# Fitting a nanobody to a helical face of an integron gene cassette protein

Leucine, valine and cysteine lie beside histidine, glutamate and glutamine on the mostly helical site considered here, part of an integron gene cassette protein from Alteromonadaceae. The chemical problem is to cover the nonpolar groups without stranding the polar ones away from water or a partner. Every structure and binding outcome below comes from computation rather than experiment.

Target sequence: MNRPHSRADHARRNTRRNPLRKSNSAQYENIDKQILALHQAMVKKLIAKPELRQHVIDTIELRYANGQLRHGGYLVWSCLMECIDDTPDSFIEGVLADTPQMRKLRRRTPFVNVLTEQEREQALLG

Starting binder, a 113-residue nanobody (VHH): EVQLVESGGGVVQPGGSLRLSCVASRISIKNSNMAWYRQTPGNQRDWLATILSVGLTKYADSVKGRFTVSRDNAKNTVYLQMNSLRPEDTALYYCRDLDNDYWGQGTLVTVSS

Computed backbone of the complex, before any changes:
């Protein structure tokens, strides 16, 4: 969910360029909290339902083949997906890591179609 | 300013062992996902092994069971233990910070009978 553009706003800002920012750190923090909450639910479901894992693996491979996922991110996601059964606690810790790099990777998560819409809504409510 | 410096390469006979080190400076690798690659003349760099910040590892089939990647965050260092070395393991070995795309200068491993 990388947004390369701030919201376009034609309305004239008050004569001074401060304090309008092109990105709002509080806004990104809220979005990252939501993304983290979704991943908390998704890691549990991927551990519990192995049949969902192949679709995630296919997504990782497709995005890498299409140039939509860099090689570094490809290695990280691939390594995480291979370790679910042997070390599920390390899988959880790795996906949910509180680092700038992992926050960036989660914004473009390959964990697509893991949660139903109802499960997504429940995860976001806390 | 960020540097990854590989060391531990050298000349070894087939069946021998070497331990490579990759020391980082100007960054902490504690939160970094790291990997080892190697390159032979005229070829692209081949991925060998990955170690995530959380300790999870993955290996290329060509080295699985012979090579072990590990990390020591206190020394800001990643290691590649190479056992049962073969002539085809002769290459320039690089470490890489996967998250920031930093590469080391490489360390040469020569396996010759």

Numbering runs sequentially along each chain, not by an antibody scheme. Each candidate carries one binder mutation and is compared with the current lead, the best design up to that point. The starting nanobody is the first lead.

## Around the rim of the site

Does V54T, in CDR2, weaken the interaction with the target?

Yes, the interaction is predicted to weaken, and the lead stands. Binder V54 rests against target E93 and G94, while threonine keeps only E93. The two side chains have nearly the same shape, but threonine trades a methyl for a hydroxyl, which suggests that this spot prefers a nonpolar surface.

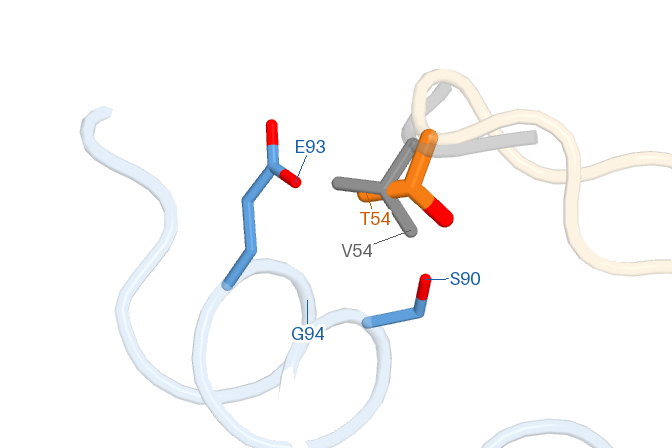
V54T beside target S90, E93 and G94, with the old side chain gray, the new one orange and the target's residues blue. These views use one predicted model apiece and draw its polar contacts as dashes; only those that persist from model to model count as bonds in the text.

True or false: N33I, in CDR1, strengthens binding.

False; predicted binding gets weaker, so the mutation is dropped. Isoleucine touches target V76, just as asparagine does. Elsewhere, binder W47 picks up target H71 and binder K58 picks up target L75, but K58 loses its packing against target E82, and binder L98 leaves L75. The greasier side chain seems to disturb its neighbours without finding a new partner.

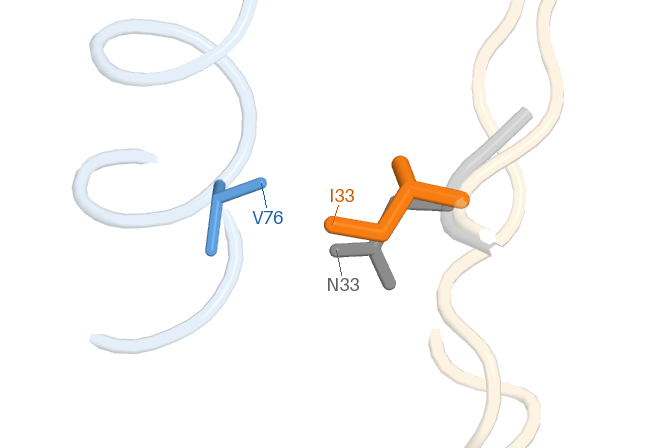
N33I next to target V76.

Suppose someone claims that R96N, in CDR3, would impair recognition of the target. Is that true?

Not true; recognition is predicted to improve, and this candidate becomes the current lead. Binder R96 hydrogen-bonds to target H71, whereas asparagine makes no lasting contact, so the contacts do not explain the gain. Possibly a long, charged side chain costs more to hold here than its bond repays, especially as binder Y37 already bonds to H71.

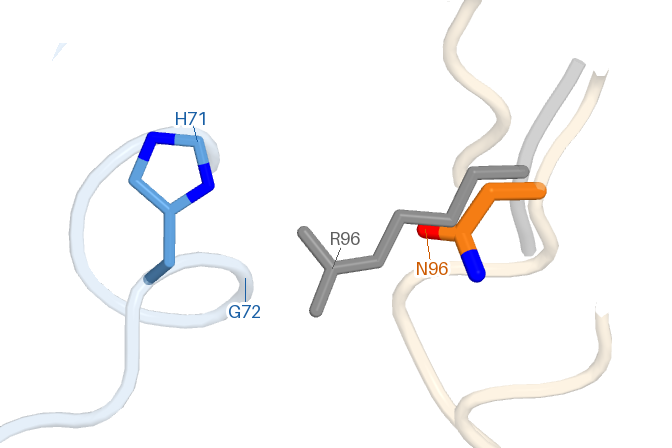
R96N near target H71 and G72.

Up, down or flat: binding after L56I, in CDR2?

Flat, by prediction, and the lead keeps its leucine. Both isomers lie against target C83 and S90, and binder T50 gains a contact with target C79. Moving the branch along this side chain apparently matters little.

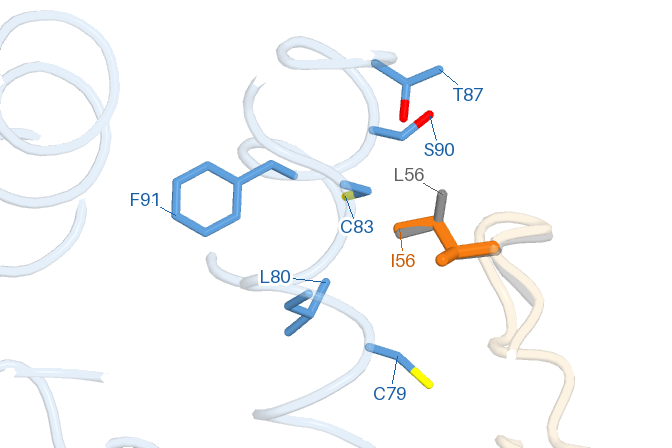
L56I among target C79, L80, C83, T87, S90 and F91.

Is V54S, in CDR2, worth making?

Probably not; binding is predicted to fall sharply. Valine's contacts with target E93 and G94 vanish, and serine holds on to nothing in their place. A new hydrogen bond from binder N33 to target Q101 does not make up for it. Serine lacks even the methyl that threonine retains, so the likely need is for nonpolar bulk. V54 stays.

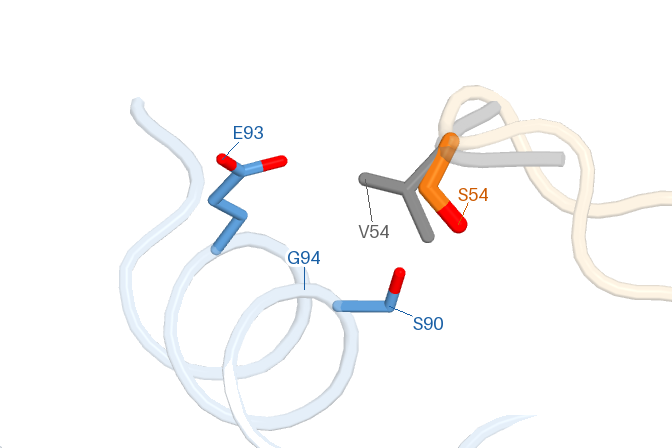
V54S beside target S90, E93 and G94.

## Over the helix bearing target L75, V76 and C79

Does T50Y, in CDR2, weaken the interaction?

Yes, the predicted interaction is far weaker, and the candidate is set aside. Binder T50 only grazes target L75. With tyrosine, the complex has no reliable modelled arrangement, so its contacts cannot be read. The ring may simply be too big for the space.

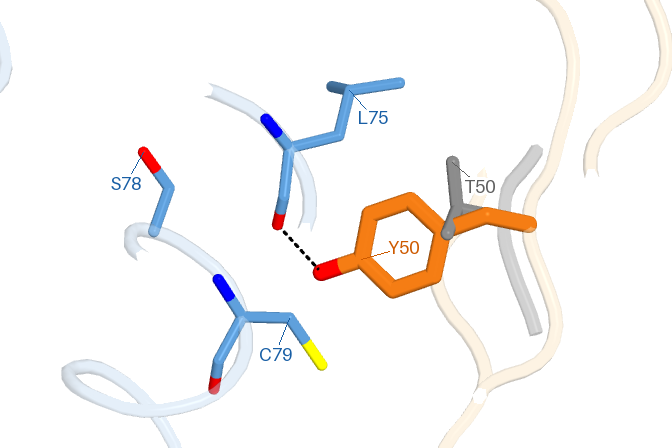
T50Y with target L75, S78 and C79.

True or false: N33V, in CDR1, strengthens binding.

False; binding is expected to weaken, and N33 stays. Valine keeps the contact with target V76, but binder L98 again loses target L75. Isoleucine and valine are both nonpolar and branched close to the backbone. Either that shape or the loss of asparagine's amide could be the trouble.

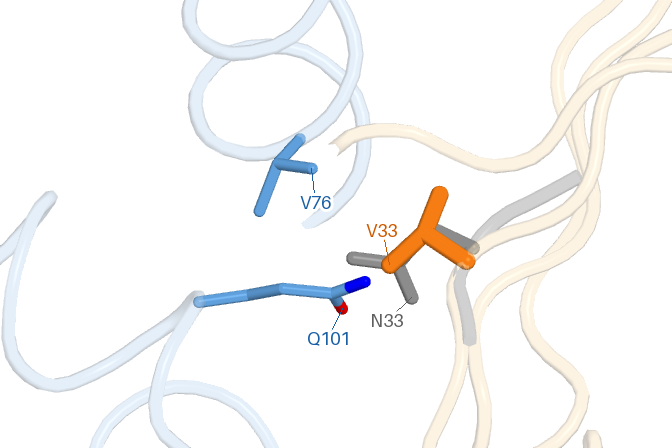
N33V near target V76 and Q101.

L52P, in CDR2, would impair recognition of the target. True?

True, predicted recognition is severely impaired, and the lead is unchanged. Binder L52 spans target V76, C79 and L80, a nonpolar patch well suited to leucine. With proline, no trustworthy binding position emerges. Proline shortens the side chain and also constrains the backbone, and either could contribute.

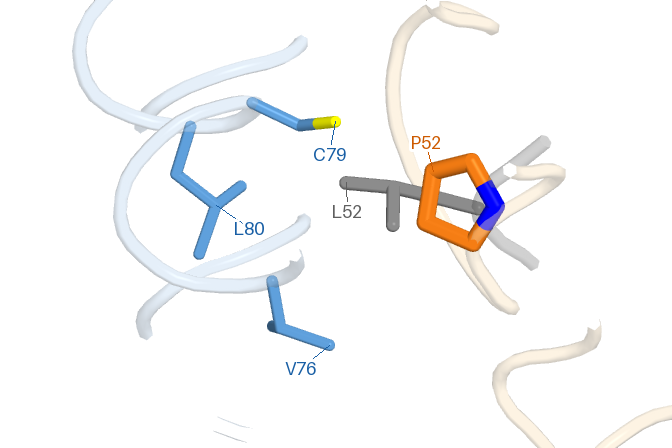
L52P at target V76, C79 and L80.

Does binding go up, go down or stay flat after T50G, in CDR2?

Down, in the prediction, so T50 is retained. Threonine's light touch on target L75 disappears along with the side chain. So small a contact hardly explains the loss, and threonine may also help hold CDR2 in shape. Taken with the tyrosine result, this points to a side chain of modest size.

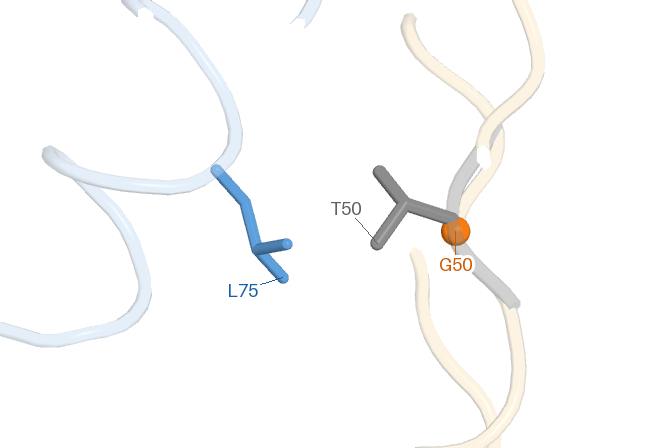
T50G next to target L75.

Consider L52Y, in CDR2. Is it worth it?

Probably not; a large fall in binding is predicted, and L52 stays. Tyrosine hydrogen-bonds to the backbone of target L75 and lies against L75 and C79, but gives up V76 and L80, and the nanobody shifts on the target. Binder N33 and D97 gain backbone hydrogen bonds with target Q101, and binder L56 reaches C79.

Meanwhile, binder Y37 loses both its bond and its packing with target H71, and binder V54 loses target E93. The ring appears to push the binder out of a fit that the new bonds cannot replace.

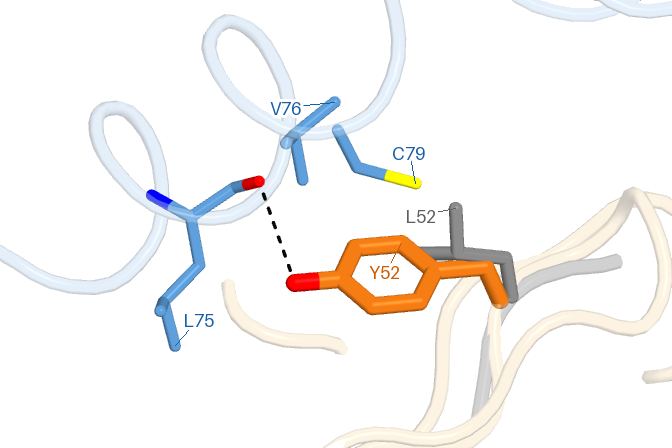
L52Y with target L75, V76 and C79, the old binder being laid onto the new pose.

## The tip of CDR2

Does L56S weaken the interaction?

No, the interaction is predicted to tighten, and this candidate becomes the current lead. Leucine touches target C83 and S90, while serine touches only C83, so added contact is not the explanation. Since isoleucine also serves about as well as leucine, the position may have little use for hydrophobic bulk and sit more easily with a small group that tolerates water.

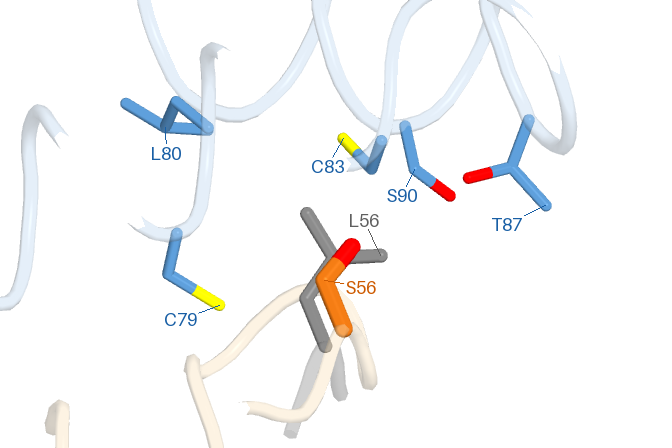
L56S among target C79, L80, C83, T87 and S90.

True or false: V54N strengthens binding.

False; modelled binding gets much weaker, so V54 remains. In the current lead, valine nestles against target S90 and E93. Asparagine exchanges that packing for a hydrogen bond to the backbone of S90. Threonine, serine and asparagine all fall short here, which suggests that a polar group cannot stand in for valine's nonpolar surface even when it finds a partner.

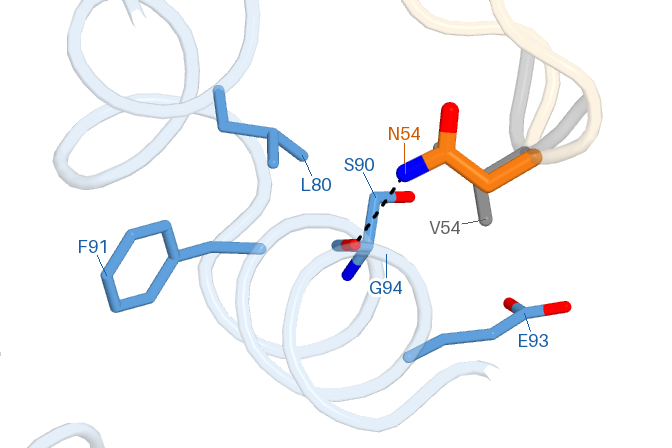
V54N near target L80, S90, F91, E93 and G94.

Would S56D impair recognition of the target?

Yes, recognition is expected to suffer, and the lead keeps S56. Aspartate preserves serine's contact with target C83 and adds a hydrogen bond to T87, in a target loop. A carboxylate is costly to pull away from water, and this face already carries the acidic E82 and E93. The advantage of serine probably lies in being small and neutral, beyond being polar.

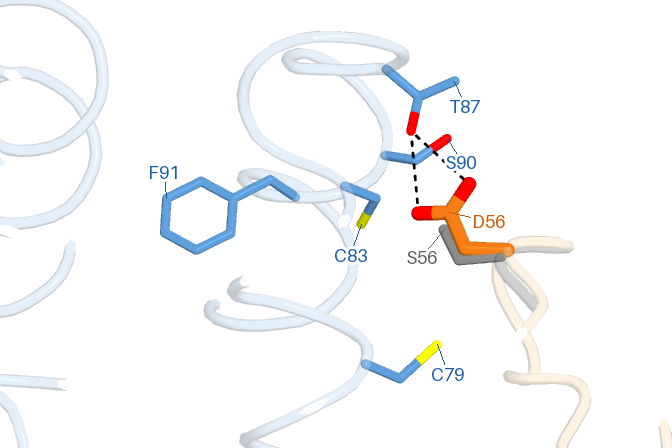
S56D among target C79, C83, T87, S90 and F91.

## The patch formed by target V76, C79 and L80

Up, down or flat: binding after L52T, in CDR2?

Far down, as computed, and the candidate is dropped. Of leucine's partners, threonine holds only target C79, losing V76 and L80. Binder N31 gains a contact with target T99, which does not compensate. Threonine is probably too short and too polar to cover the patch.

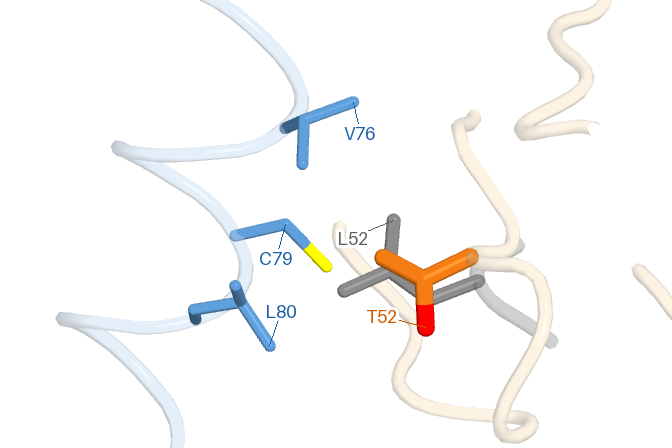
L52T at target V76, C79 and L80.

Would L52S be a worthwhile mutation?

Probably not; binding is predicted to drop steeply, and the lead stands. Serine just brushes target C79 and reaches neither V76 nor L80. It presumably leaves a gap over nonpolar groups that have little to offer a hydroxyl.

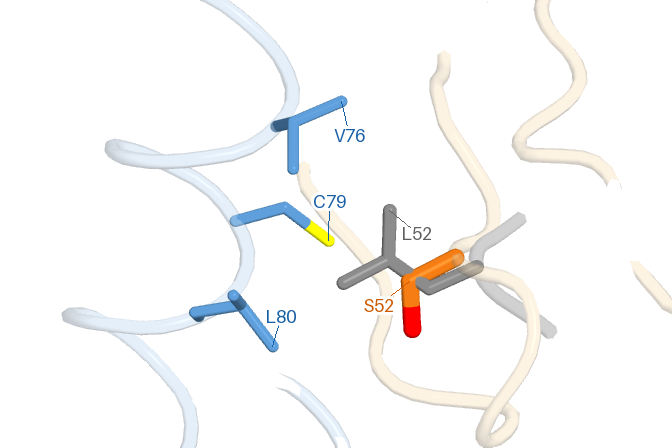
L52S facing target V76, C79 and L80.

Does L52V weaken the interaction?

Yes, the modelled interaction weakens greatly, so leucine is kept. Valine still meets target V76 and C79 but misses L80. It is fully nonpolar and only one carbon smaller than leucine, so hydrophobicity alone is not enough. Reach and shape seem to matter as well.

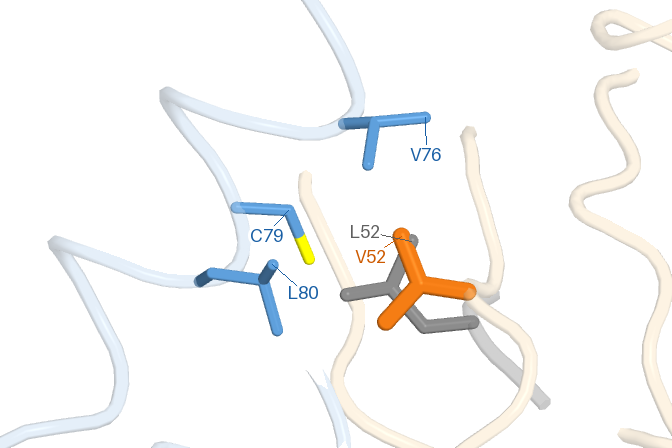
L52V against target V76, C79 and L80.

True or false: L52A strengthens binding.

False; predicted binding is far weaker, and the lead is unchanged. Alanine's methyl scarcely meets target C79, and the contacts with V76 and L80 are gone. Binder T50 gains a contact with C79 without rescuing the candidate. The loss fits the idea that this position must cover the whole patch.

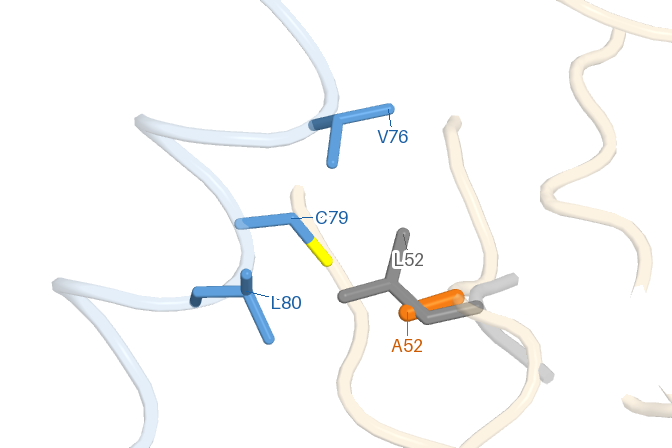
L52A opposite target V76, C79 and L80.

## CDR3 near target L75 and Q101

Take the claim that L98Q would impair recognition of the target. True?

True, recognition is predicted to be impaired, and L98 stays. Binder L98 sits against target L75, a natural pairing of hydrocarbon side chains. Glutamine only skims target G72, L75 and V76, although binder K58 gains a contact with L75. Its amide probably finds little to bond with on this nonpolar stretch.

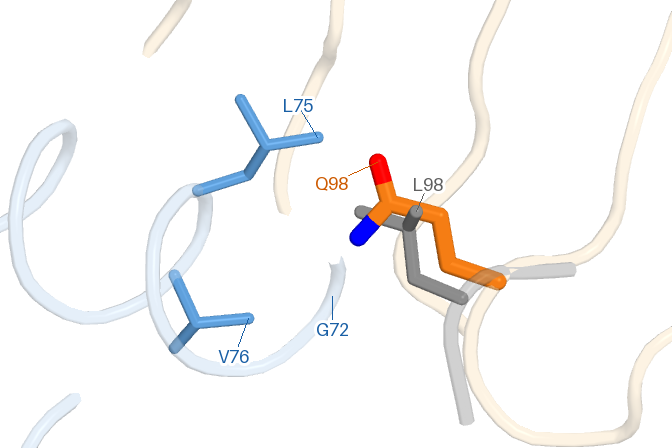
L98Q near target G72, L75 and V76.

Up, down or flat: binding after D99G?

Up, according to the prediction, and this candidate becomes the current lead. Binder D99 lies against target Q101, which glycine hardly touches, and binder N33 now hydrogen-bonds to Q101. Removing aspartate may clear the way for that bond, though shedding a charge or loosening the loop could also help.

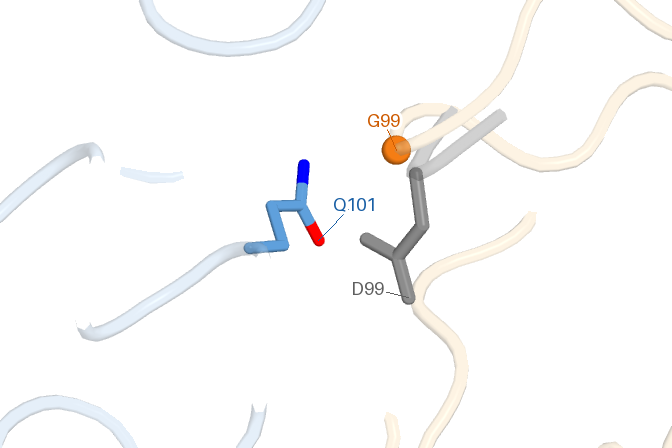
D99G beside target Q101.

## The assembled interface

The best design overall carries R96N, L56S and D99G. It is predicted to bind far better than the starting nanobody, and its interface is modelled with confidence.

Final sequence: EVQLVESGGGVVQPGGSLRLSCVASRISIKNSNMAWYRQTPGNQRDWLATILSVGSTKYADSVKGRFTVSRDNAKNTVYLQMNSLRPEDTALYYCNDLGNDYWGQGTLVTVSS

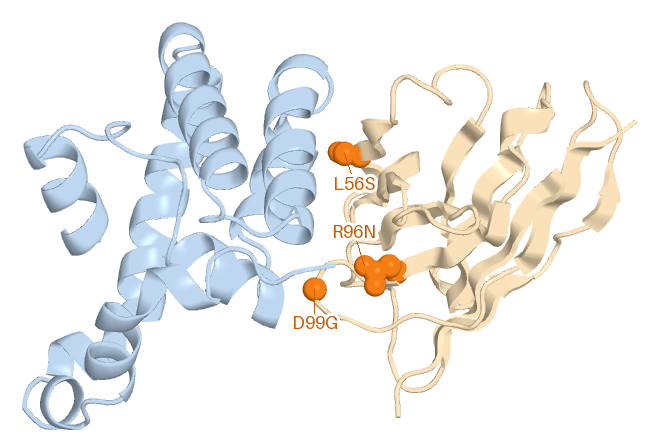
The whole final complex, with the target pale blue, the binder pale orange and the side chains that differ from the start shown as orange spheres.

## What this target wants from a binder

The predictions favor a nonpolar centre with a close fit. Binder L52 covers target V76, C79 and L80, and every replacement tried, whether shorter, more polar, cyclic or aromatic, brings a large predicted loss. Binder V54 supplies compact nonpolar bulk against target S90 and E93, and binder L98 covers target G72 and L75. Polar replacements are disfavored at both.

Around that centre, the predictions favor asparagine over branched hydrocarbons at binder position 33, where it touches target V76 and bonds to Q101. At binder position 50, threonine is preferred to both glycine and tyrosine. Binder Y37 bonds to target H71, binder W47 lies against target H71 and L75, and binder K58 runs along target S78 and C79 and forms a salt bridge with E82. These three are never mutated, so their importance is inferred from contacts alone.

At the rim, the predictions favor smaller, uncharged residues in the binder: serine at 56, asparagine at 96 and glycine at 99. They argue against aspartate at 56 or 99, arginine at 96, aromatic rings at 50 or 52, and any hydrogen bond gained at the expense of the central packing.